The target was a phage tail protein, or possibly one domain of it. The site was a patch of strands and loops, with aromatic and aliphatic side chains set among polar groups.

The target sequence: MLKTKTVYQTDPNGLYLYPVEANELALAEGFFNVPYGAHEDQPPAAPAGFVVARIGGAWELAADYREVDLWLVESGESYVPGNEAVVDGVKVSYPGWGVLPAWLTQVEPTPSPAEASA

The starting design, a 77-residue helical minibinder: SSQLDKNMEKALAVLRRAGPESPLYDWIKGVMEEQIRNYDALLELAGPEDRAEIEEYRAIHERHLREFKAERERLKQ

Modelled complex:
Amino acid sequence: MLKTKTVYQTDPNGLYLYPVEANELALAEGFFNVPYGAHEDQPPAAPAGFVVARIGGAWELAADYREVDLWLVESGESYVPGNEAVVDGVKVSYPGWGVLPAWLTQVEPTPSPAEASA
Amino acid sequence: SSQLDKNMEKALAVLRRAGPESPLYDWIKGVMEEQIRNYDALLELAGPEDRAEIEEYRAIHERHLREFKAERERLKQ
């Protein structure tokens, strides 16, 4: 009977997603079919407003902005986490968690004259 | 259901929350593909007496991959 071990799956940026069970590999006792980006140490619980992410080989708490309205500071356009933006000629992206970059704001911009005249 | 089916339910829940156009789709699909490749590598080493068990696990992962792709397409509708 093959054993299982609990491992802790992350996304491409290291955001903790969920625990999964990895099955021991037949012919390789003690080796498990561990999904890429999964880690064997248990993440801490995250309080409200936070997520847990794998940073520098360890689990760390990070602020969660994924359900918060965000705007580009330069243009005033609404920003959806994960989208590519261009800031000072450099392509950047924010996953929606962690330190809020300077090019994003939580303060809703004043509507442009065209939008306000609707 | 098996532990693998419970894993699949979690992956589907993430896809449904993130949406069909999320980069999480390709990431999770890639994870499933890698796990299948691990069973393929084992089959290259297996004798006849071991193949049935390895193929059973591989088949479960293949079914999950098909279901994951199908769910992504359903969500695009």
């Amino acid at each position: 009977m093959l054993k299982t071990k609990t491992v802790y799956q992350t996304d491409p940026n290291g955001l903790y997603l969920y625990p999964v069970e990895a099955n021991e590999l037949a012919l390789a006792e003690g080796f498990f079919n561990v999904p890429y980006g999964a880690h064997e140490d248990q993440p801490p619980a995250a309080p409200a407003g936070f997520v847990v992410a794998r940073i520098g080989g360890a689990w760390e708490l990070a602020a969660d902005y994924r359900e918060v309205d965000l705007w580009l500071v330069e243009s005033g356009e609404s920003y959806v986490p994960g989208n590519e933006a261009v800031v000072d000629g450099v392509k950047v992206s924010y996953p929606g968690w962690g330190v809020l970059p300077a090019w994003l704001t939580q303060v809703e911009p004043t509507p442009s004259p065209a939008e306000a005249s609707a | 259901s098996s532990q693998l089916d419970k894993n699949m339910e979690k992956a589907l829940a993430v896809l449904r929350r993130a949406g069909p156009e999320s980069p999480l789709y390709d990431w999770i699909k890639g994870v499933m593909e890698e796990q299948i490749r691990n069973y393929d590598a084992l089959l290259e080493l297996a004798g006849p007496e071991d193949r049935a068990e390895i193929e059973e696990y591989r088949a479960i992962h293949e079914r999950h991959l098909r279901e994951f792709k199908a769910e992504r397409e359903r969500l695009k509708q």

The binder's first helix lay along target Y18 to E21, its second ran past target D11 and the N33 to Y36 loop, and its third reached target L2. Every structure and every effect on binding was computed, and none was measured. Each variant was made from, and compared with, the best design so far, which I will call the parent sequence.

L24E+A46V in the binder was expected to lower affinity sharply. Binder L24 had rested against target D11, while binder A46 only grazed target L27. A glutamate beside that aspartate might be repelled, but the variant could not be placed reliably, so this remained an inference.

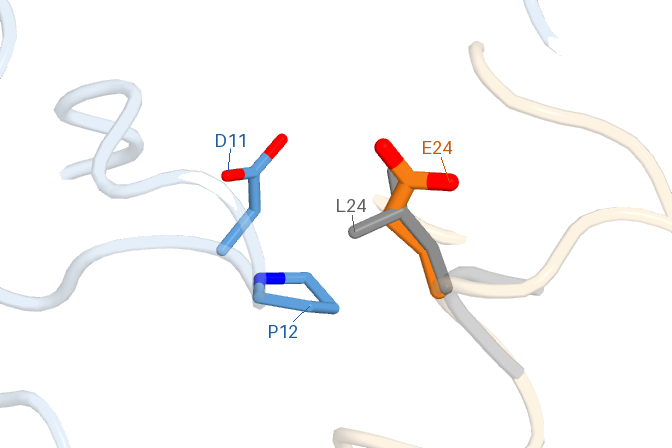
L24E near target D11 and P12, overlaid on the parent's pose, with the old side chain gray, the new one orange and target residues blue. Only one of the repeated predictions is pictured each time, with dashes for its possible hydrogen bonds; the description keeps to bonds found in a majority of the models.

When K10L+V31A was introduced, predicted binding was greatly weakened. Binder K10 had lain against target Y18 and hydrogen-bonded to the backbone of P19; leucine only touched P19. The small alanine at binder 31 gave up valine's packing against target P35 and Y36, and the first helix rearranged its contacts too.

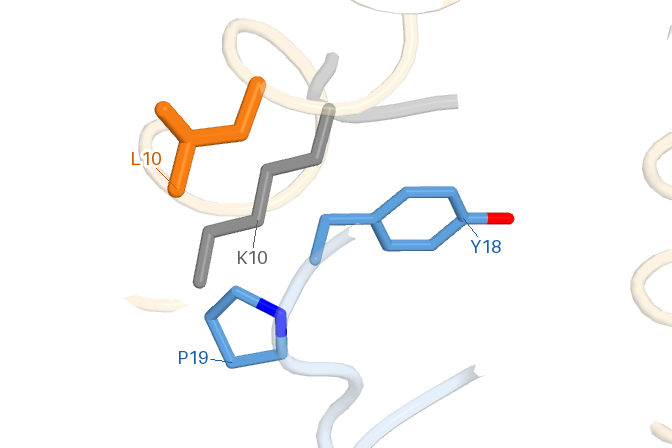
K10L beside target Y18 and P19.

For L24M+A46M, predicted affinity fell steeply, and no trustworthy complex emerged. Methionine brought no charge to target D11, so repulsion could not explain this result, and the larger side chain at binder 46, near target L27, was just as plausible a cause.

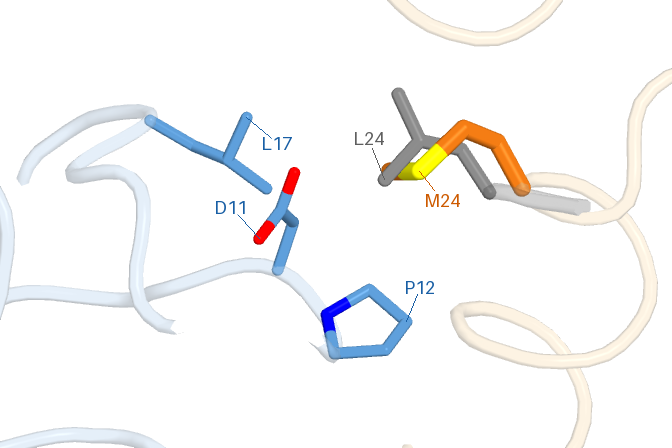
L24M with target D11, P12 and L17.

The W27N+Y57F variant was seemingly a far weaker binder, and its modelled position was uncertain. Binder W27 had covered target D11, P12 and Y36 and hydrogen-bonded to the backbone of T10, a span asparagine could hardly match. Binder Y57, against target L2 and N23, lost just its hydroxyl.

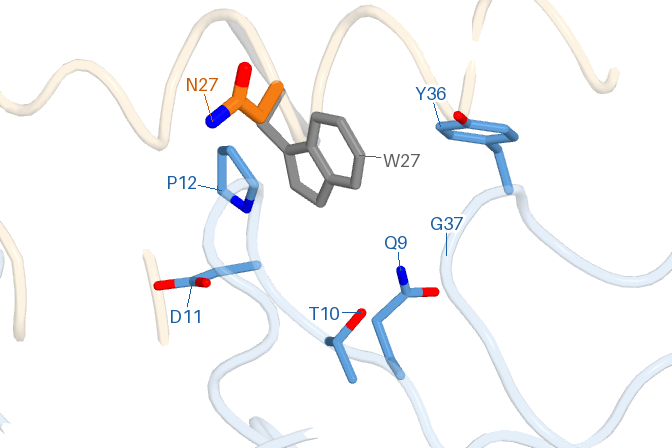
W27N near target T10, D11, P12 and Y36, overlaid on the parent's pose.

With Q3G+N7Y+W27I, the computed association was much weaker, again without a dependable pose. Binder Q3 had touched target E21, and binder N7 had hydrogen-bonded to that residue's backbone. Those side chains went along with the tryptophan, so the cost could not be divided among them.

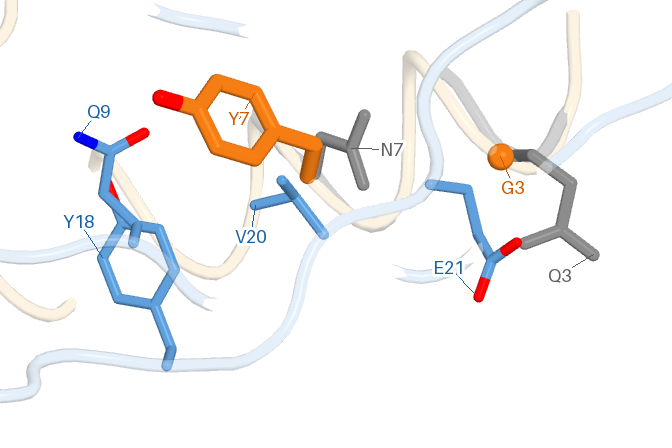
N7Y and Q3G with target Y18, V20 and E21, overlaid on the parent's pose.

N7M+V31A+E34D was expected to reduce affinity severely, and gave no convincing complex. Methionine lacked binder N7's hydrogen-bonding amide, and alanine offered less surface to target P35 and Y36. Aspartate may also have been too short to keep binder E34's bond to the backbone of target Y36.

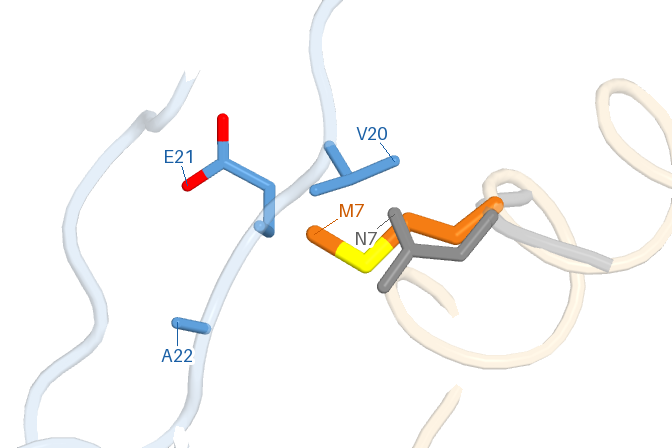
N7M near target V20, E21 and A22, overlaid on the parent's pose.

When L4F+L45R was introduced, modelled binding dropped substantially. Both binder leucines had been marginal, and their replacements made closer contact, F4 with target E21 and R45 with target L27. However, binder N7 and K10 lost their hydrogen bonds to the target backbone, which may have outweighed the extra packing.

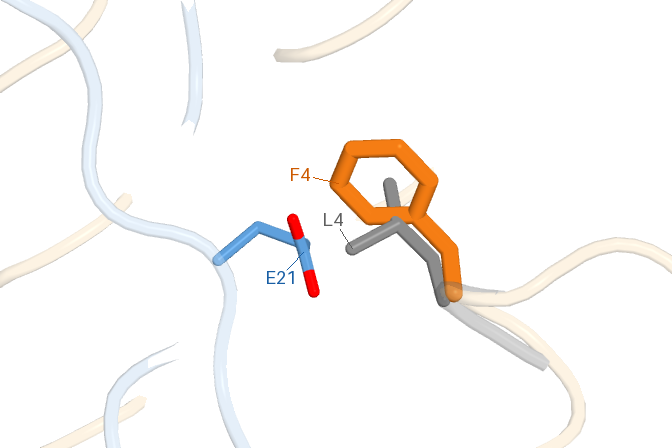
L4F beside target E21, with the old binder overlaid on the new pose.

For L24Q+V31T+L42F, predicted affinity rose. Binder Q24 stayed against target D11 and added a hydrogen bond, as an uncharged amide can with a carboxylate. Binder T31, about the size of valine, packed against target Q9 and P35, and binder F42 extended leucine's contact with target L25 to F31 and N33. No edit could be credited alone, and all three were carried forward in the new parent sequence.

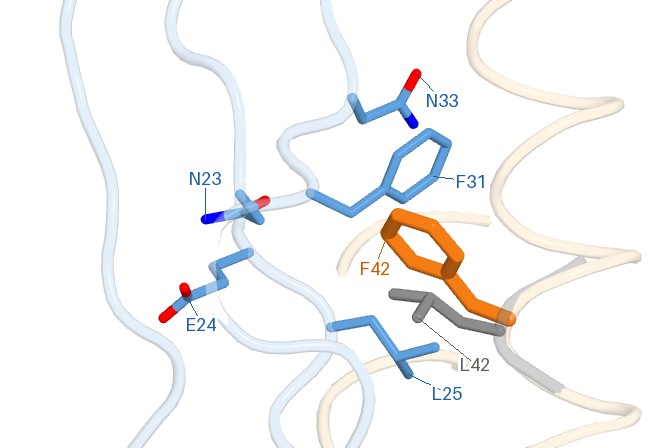
L42F among target L25, F31 and N33, with the old binder overlaid on the new pose.

The K10S+N38G+E53H variant appeared in the model to bind far more weakly. Serine at binder 10 still touched target Y18, but glycine lost binder N38's hydrogen bond to target N33. Binder E53 had contacted target M1 and L2 and bonded to the L2 backbone, whereas histidine scarcely reached L2.

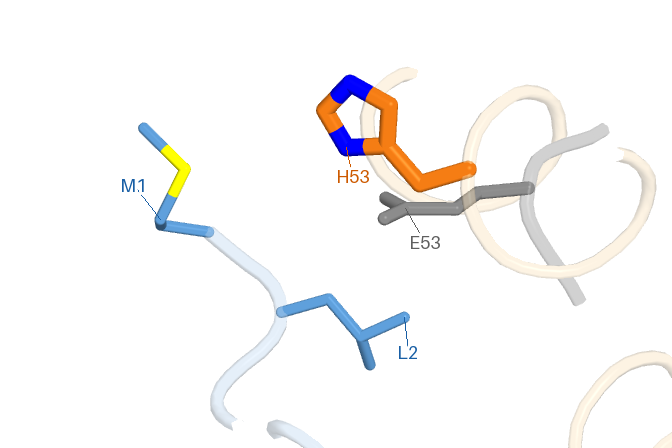
E53H beside target M1 and L2.

With Q35K+F42L, the predicted interaction was much weaker, and the binder had no reliable placement. Binder Q35 had nestled against target N33 and P35, with hydrogen bonds to N33, and lysine may have fitted poorly there. Restoring leucine at binder 42 also removed the ring that had reached target F31.

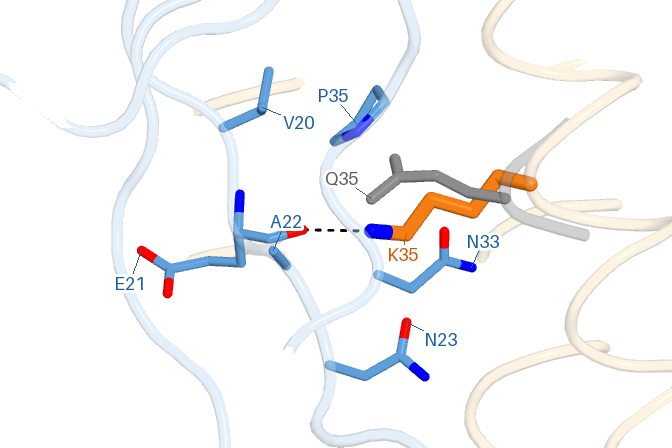
Q35K near target N33 and P35.

R17K+L45N was expected to lower affinity markedly. Binder R17 had formed a salt bridge with target E67 while lying against the like-charged R66. Lysine kept the bridge but lost that packing, and binder N45 placed a polar group against hydrophobic target L27. These modest changes did not clearly explain so large a drop.

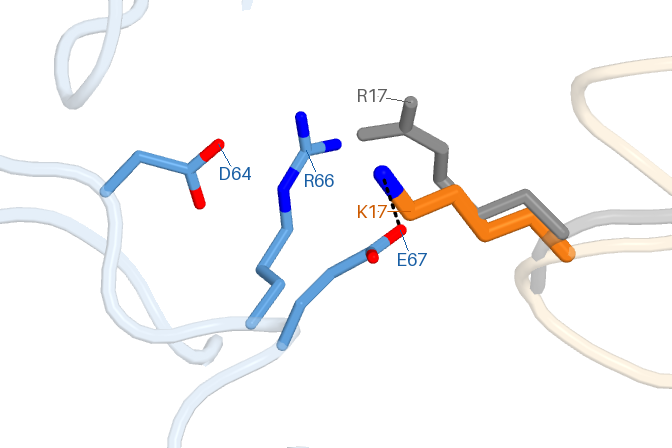
R17K with target D64, R66 and E67.

When W27H+Q35D+Y39L was introduced, computed binding was greatly weakened and the pose became uncertain. Histidine offered a smaller ring than binder W27, aspartate shortened and charged binder 35 beside target N33, and leucine lacked the hydroxyl of binder Y39, which had hydrogen-bonded to target N23.

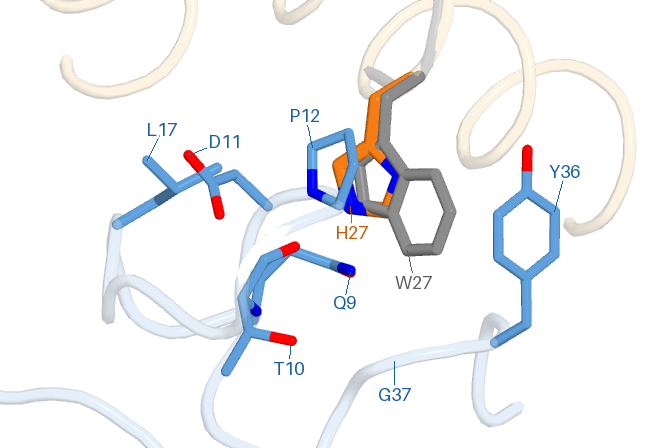
W27H near target T10, D11, P12 and Y36, overlaid on the parent's pose.

For R17K+L45V, predicted affinity fell a long way. Binder V45 packed against target L27, and this time binder K17 lost the salt bridge to target E67 while remaining near R66. Arginine's broad, flat tip perhaps suited this pair better, although both lysine variants also changed binder 45.

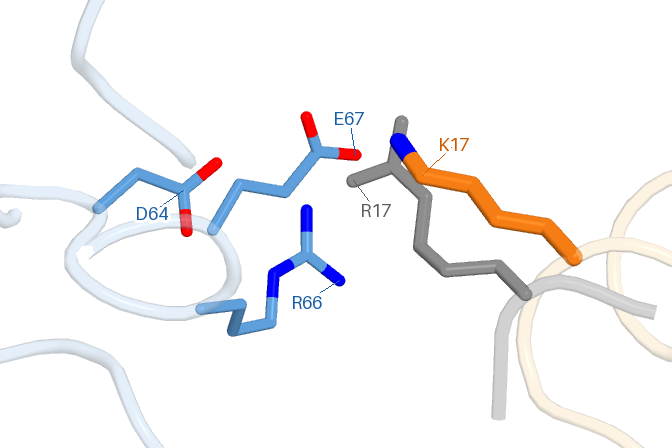
R17K beside target R66 and E67.

The R17F+F42L+E53Q variant was modelled as a much weaker binder. Binder F17 lay against target R66 and E67 but could form no salt bridge. Binder L42 kept only target L25, and binder Q53 touched target L2 without glutamate's backbone hydrogen bond or its contact with M1.

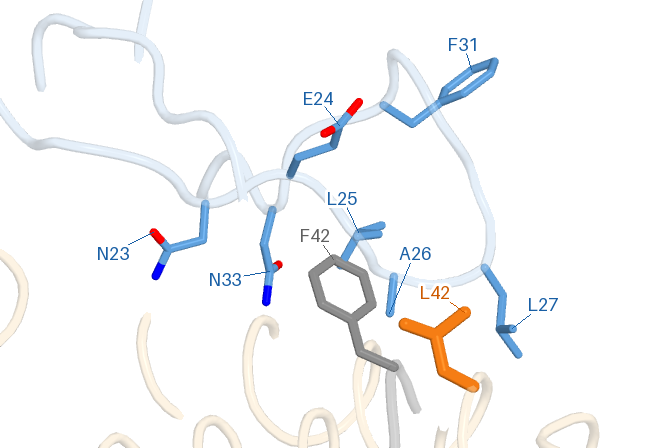
F42L with target L25, F31 and N33.

With R17I+A46R+Y57L, predicted binding was far poorer, and no clear pose was found. Isoleucine removed the charge that paired with target E67, arginine added bulk near target L27, and leucine replaced the binder ring that had lain against target L2 and N23. Any of these could have contributed.

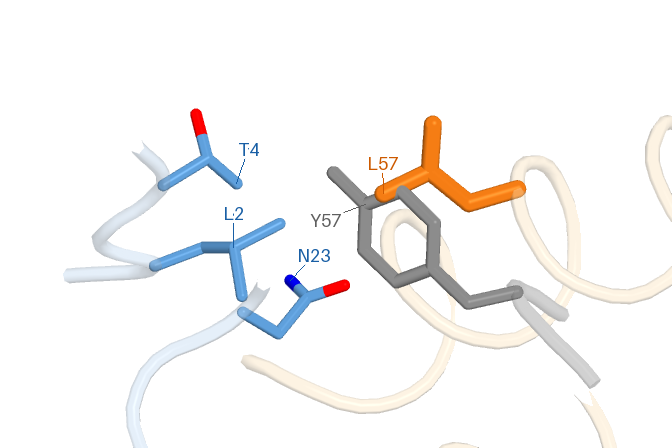
Y57L near target L2, T4 and N23.

N7Q+A41L was expected to raise affinity. In the parent sequence, binder N7 had touched target P19 and bonded to its backbone. The longer glutamine lay against target Y18 and V20 and bonded to the backbone of E21, while binder K10 gained contact with P19. Binder 41 made no steady contact before or after, which pointed to glutamine, though leucine might have helped by stabilizing its helix. Both edits entered the parent sequence.

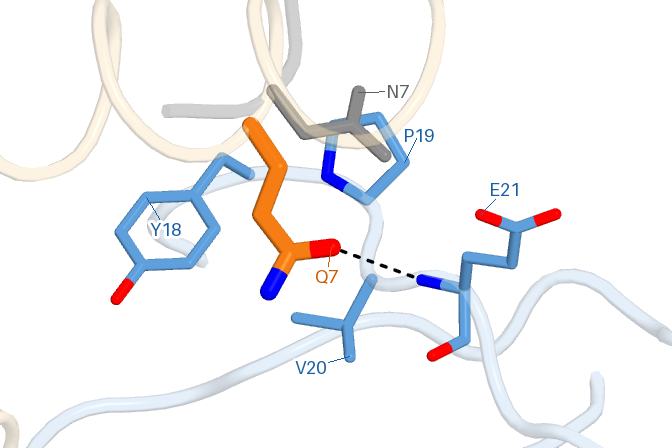
N7Q along target Y18, P19, V20 and E21.

When D26E+Q35M+E53P was introduced, predicted binding was essentially unchanged, and the parent sequence was retained. Binder M35 gave up glutamine's side-chain hydrogen bonds but kept the backbone bond to target N33 and packed against V20, N33 and P35, perhaps in compensation. Binder P53 still touched target L2, so glutamate's hydrogen bond there seemed dispensable in this combination. Binder 26 went from a faint contact with target Y36 to no steady one.

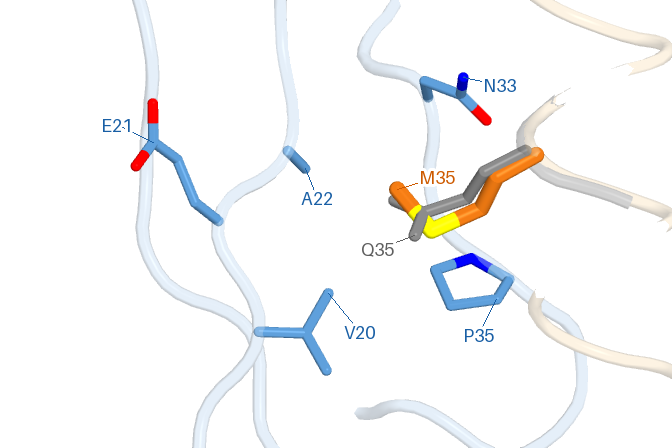
Q35M among target V20, N33 and P35.

For Q7S+T31Y+E53K, predicted affinity fell sharply, with no credible complex. Serine was probably too short to reproduce binder Q7's contacts, and tyrosine may have crowded the space binder T31 filled between target Q9, P35 and Y36. Lysine also reversed the binder's charge beside target M1 and L2.

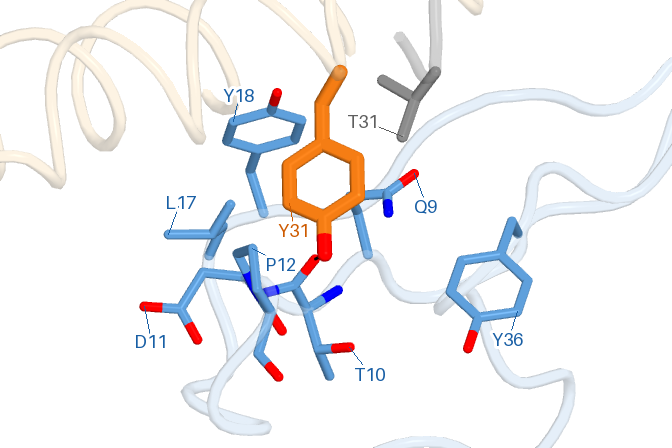
T31Y near target Q9, Y18 and Y36.

The best design overall therefore carried N7Q+L24Q+V31T+A41L+L42F. It was predicted to bind far better than the starting design, with a confidently modelled interface.

Its sequence: SSQLDKQMEKALAVLRRAGPESPQYDWIKGTMEEQIRNYDLFLELAGPEDRAEIEEYRAIHERHLREFKAERERLKQ

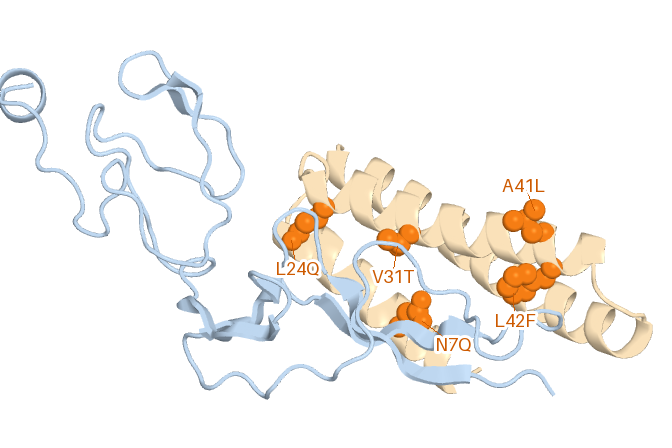
The final complex, with the target pale blue, the binder pale orange and side chains that differ from the start as orange spheres.

So what did this target want? Since edits always came in groups, the preferences were inferences. The predictions favored a central second helix with tryptophan at binder 27, spanning target D11, P12 and Y36, and a compact threonine or valine at 31 against target P35. They favored an uncharged glutamine at binder 24 for target D11, and a long, neutral glutamine or methionine at 35 against target N33 and P35. Binder E34, N38 and Y39 supplied hydrogen bonds to target Y36, N33 and N23, and phenylalanine at binder 42 covered target L25.

On the flanks, the predictions favored glutamine at binder 7 along target Y18 to E21, lysine at 10 against target Y18 and P19, and arginine at 17 for target E67. On the third helix, binder I54 and either glutamate or proline at 53 met target L2, while binder Y57 lay against target N23.

The changes to avoid, each seen only in variants predicted to bind much worse, were replacing binder W27, R17 or L45, putting alanine or tyrosine at 31, placing a charge at 35, and enlarging A46. Extra packing at the edges was not enough by itself; the predictions favored side chains that fitted closely while keeping polar contacts with the target's exposed backbone.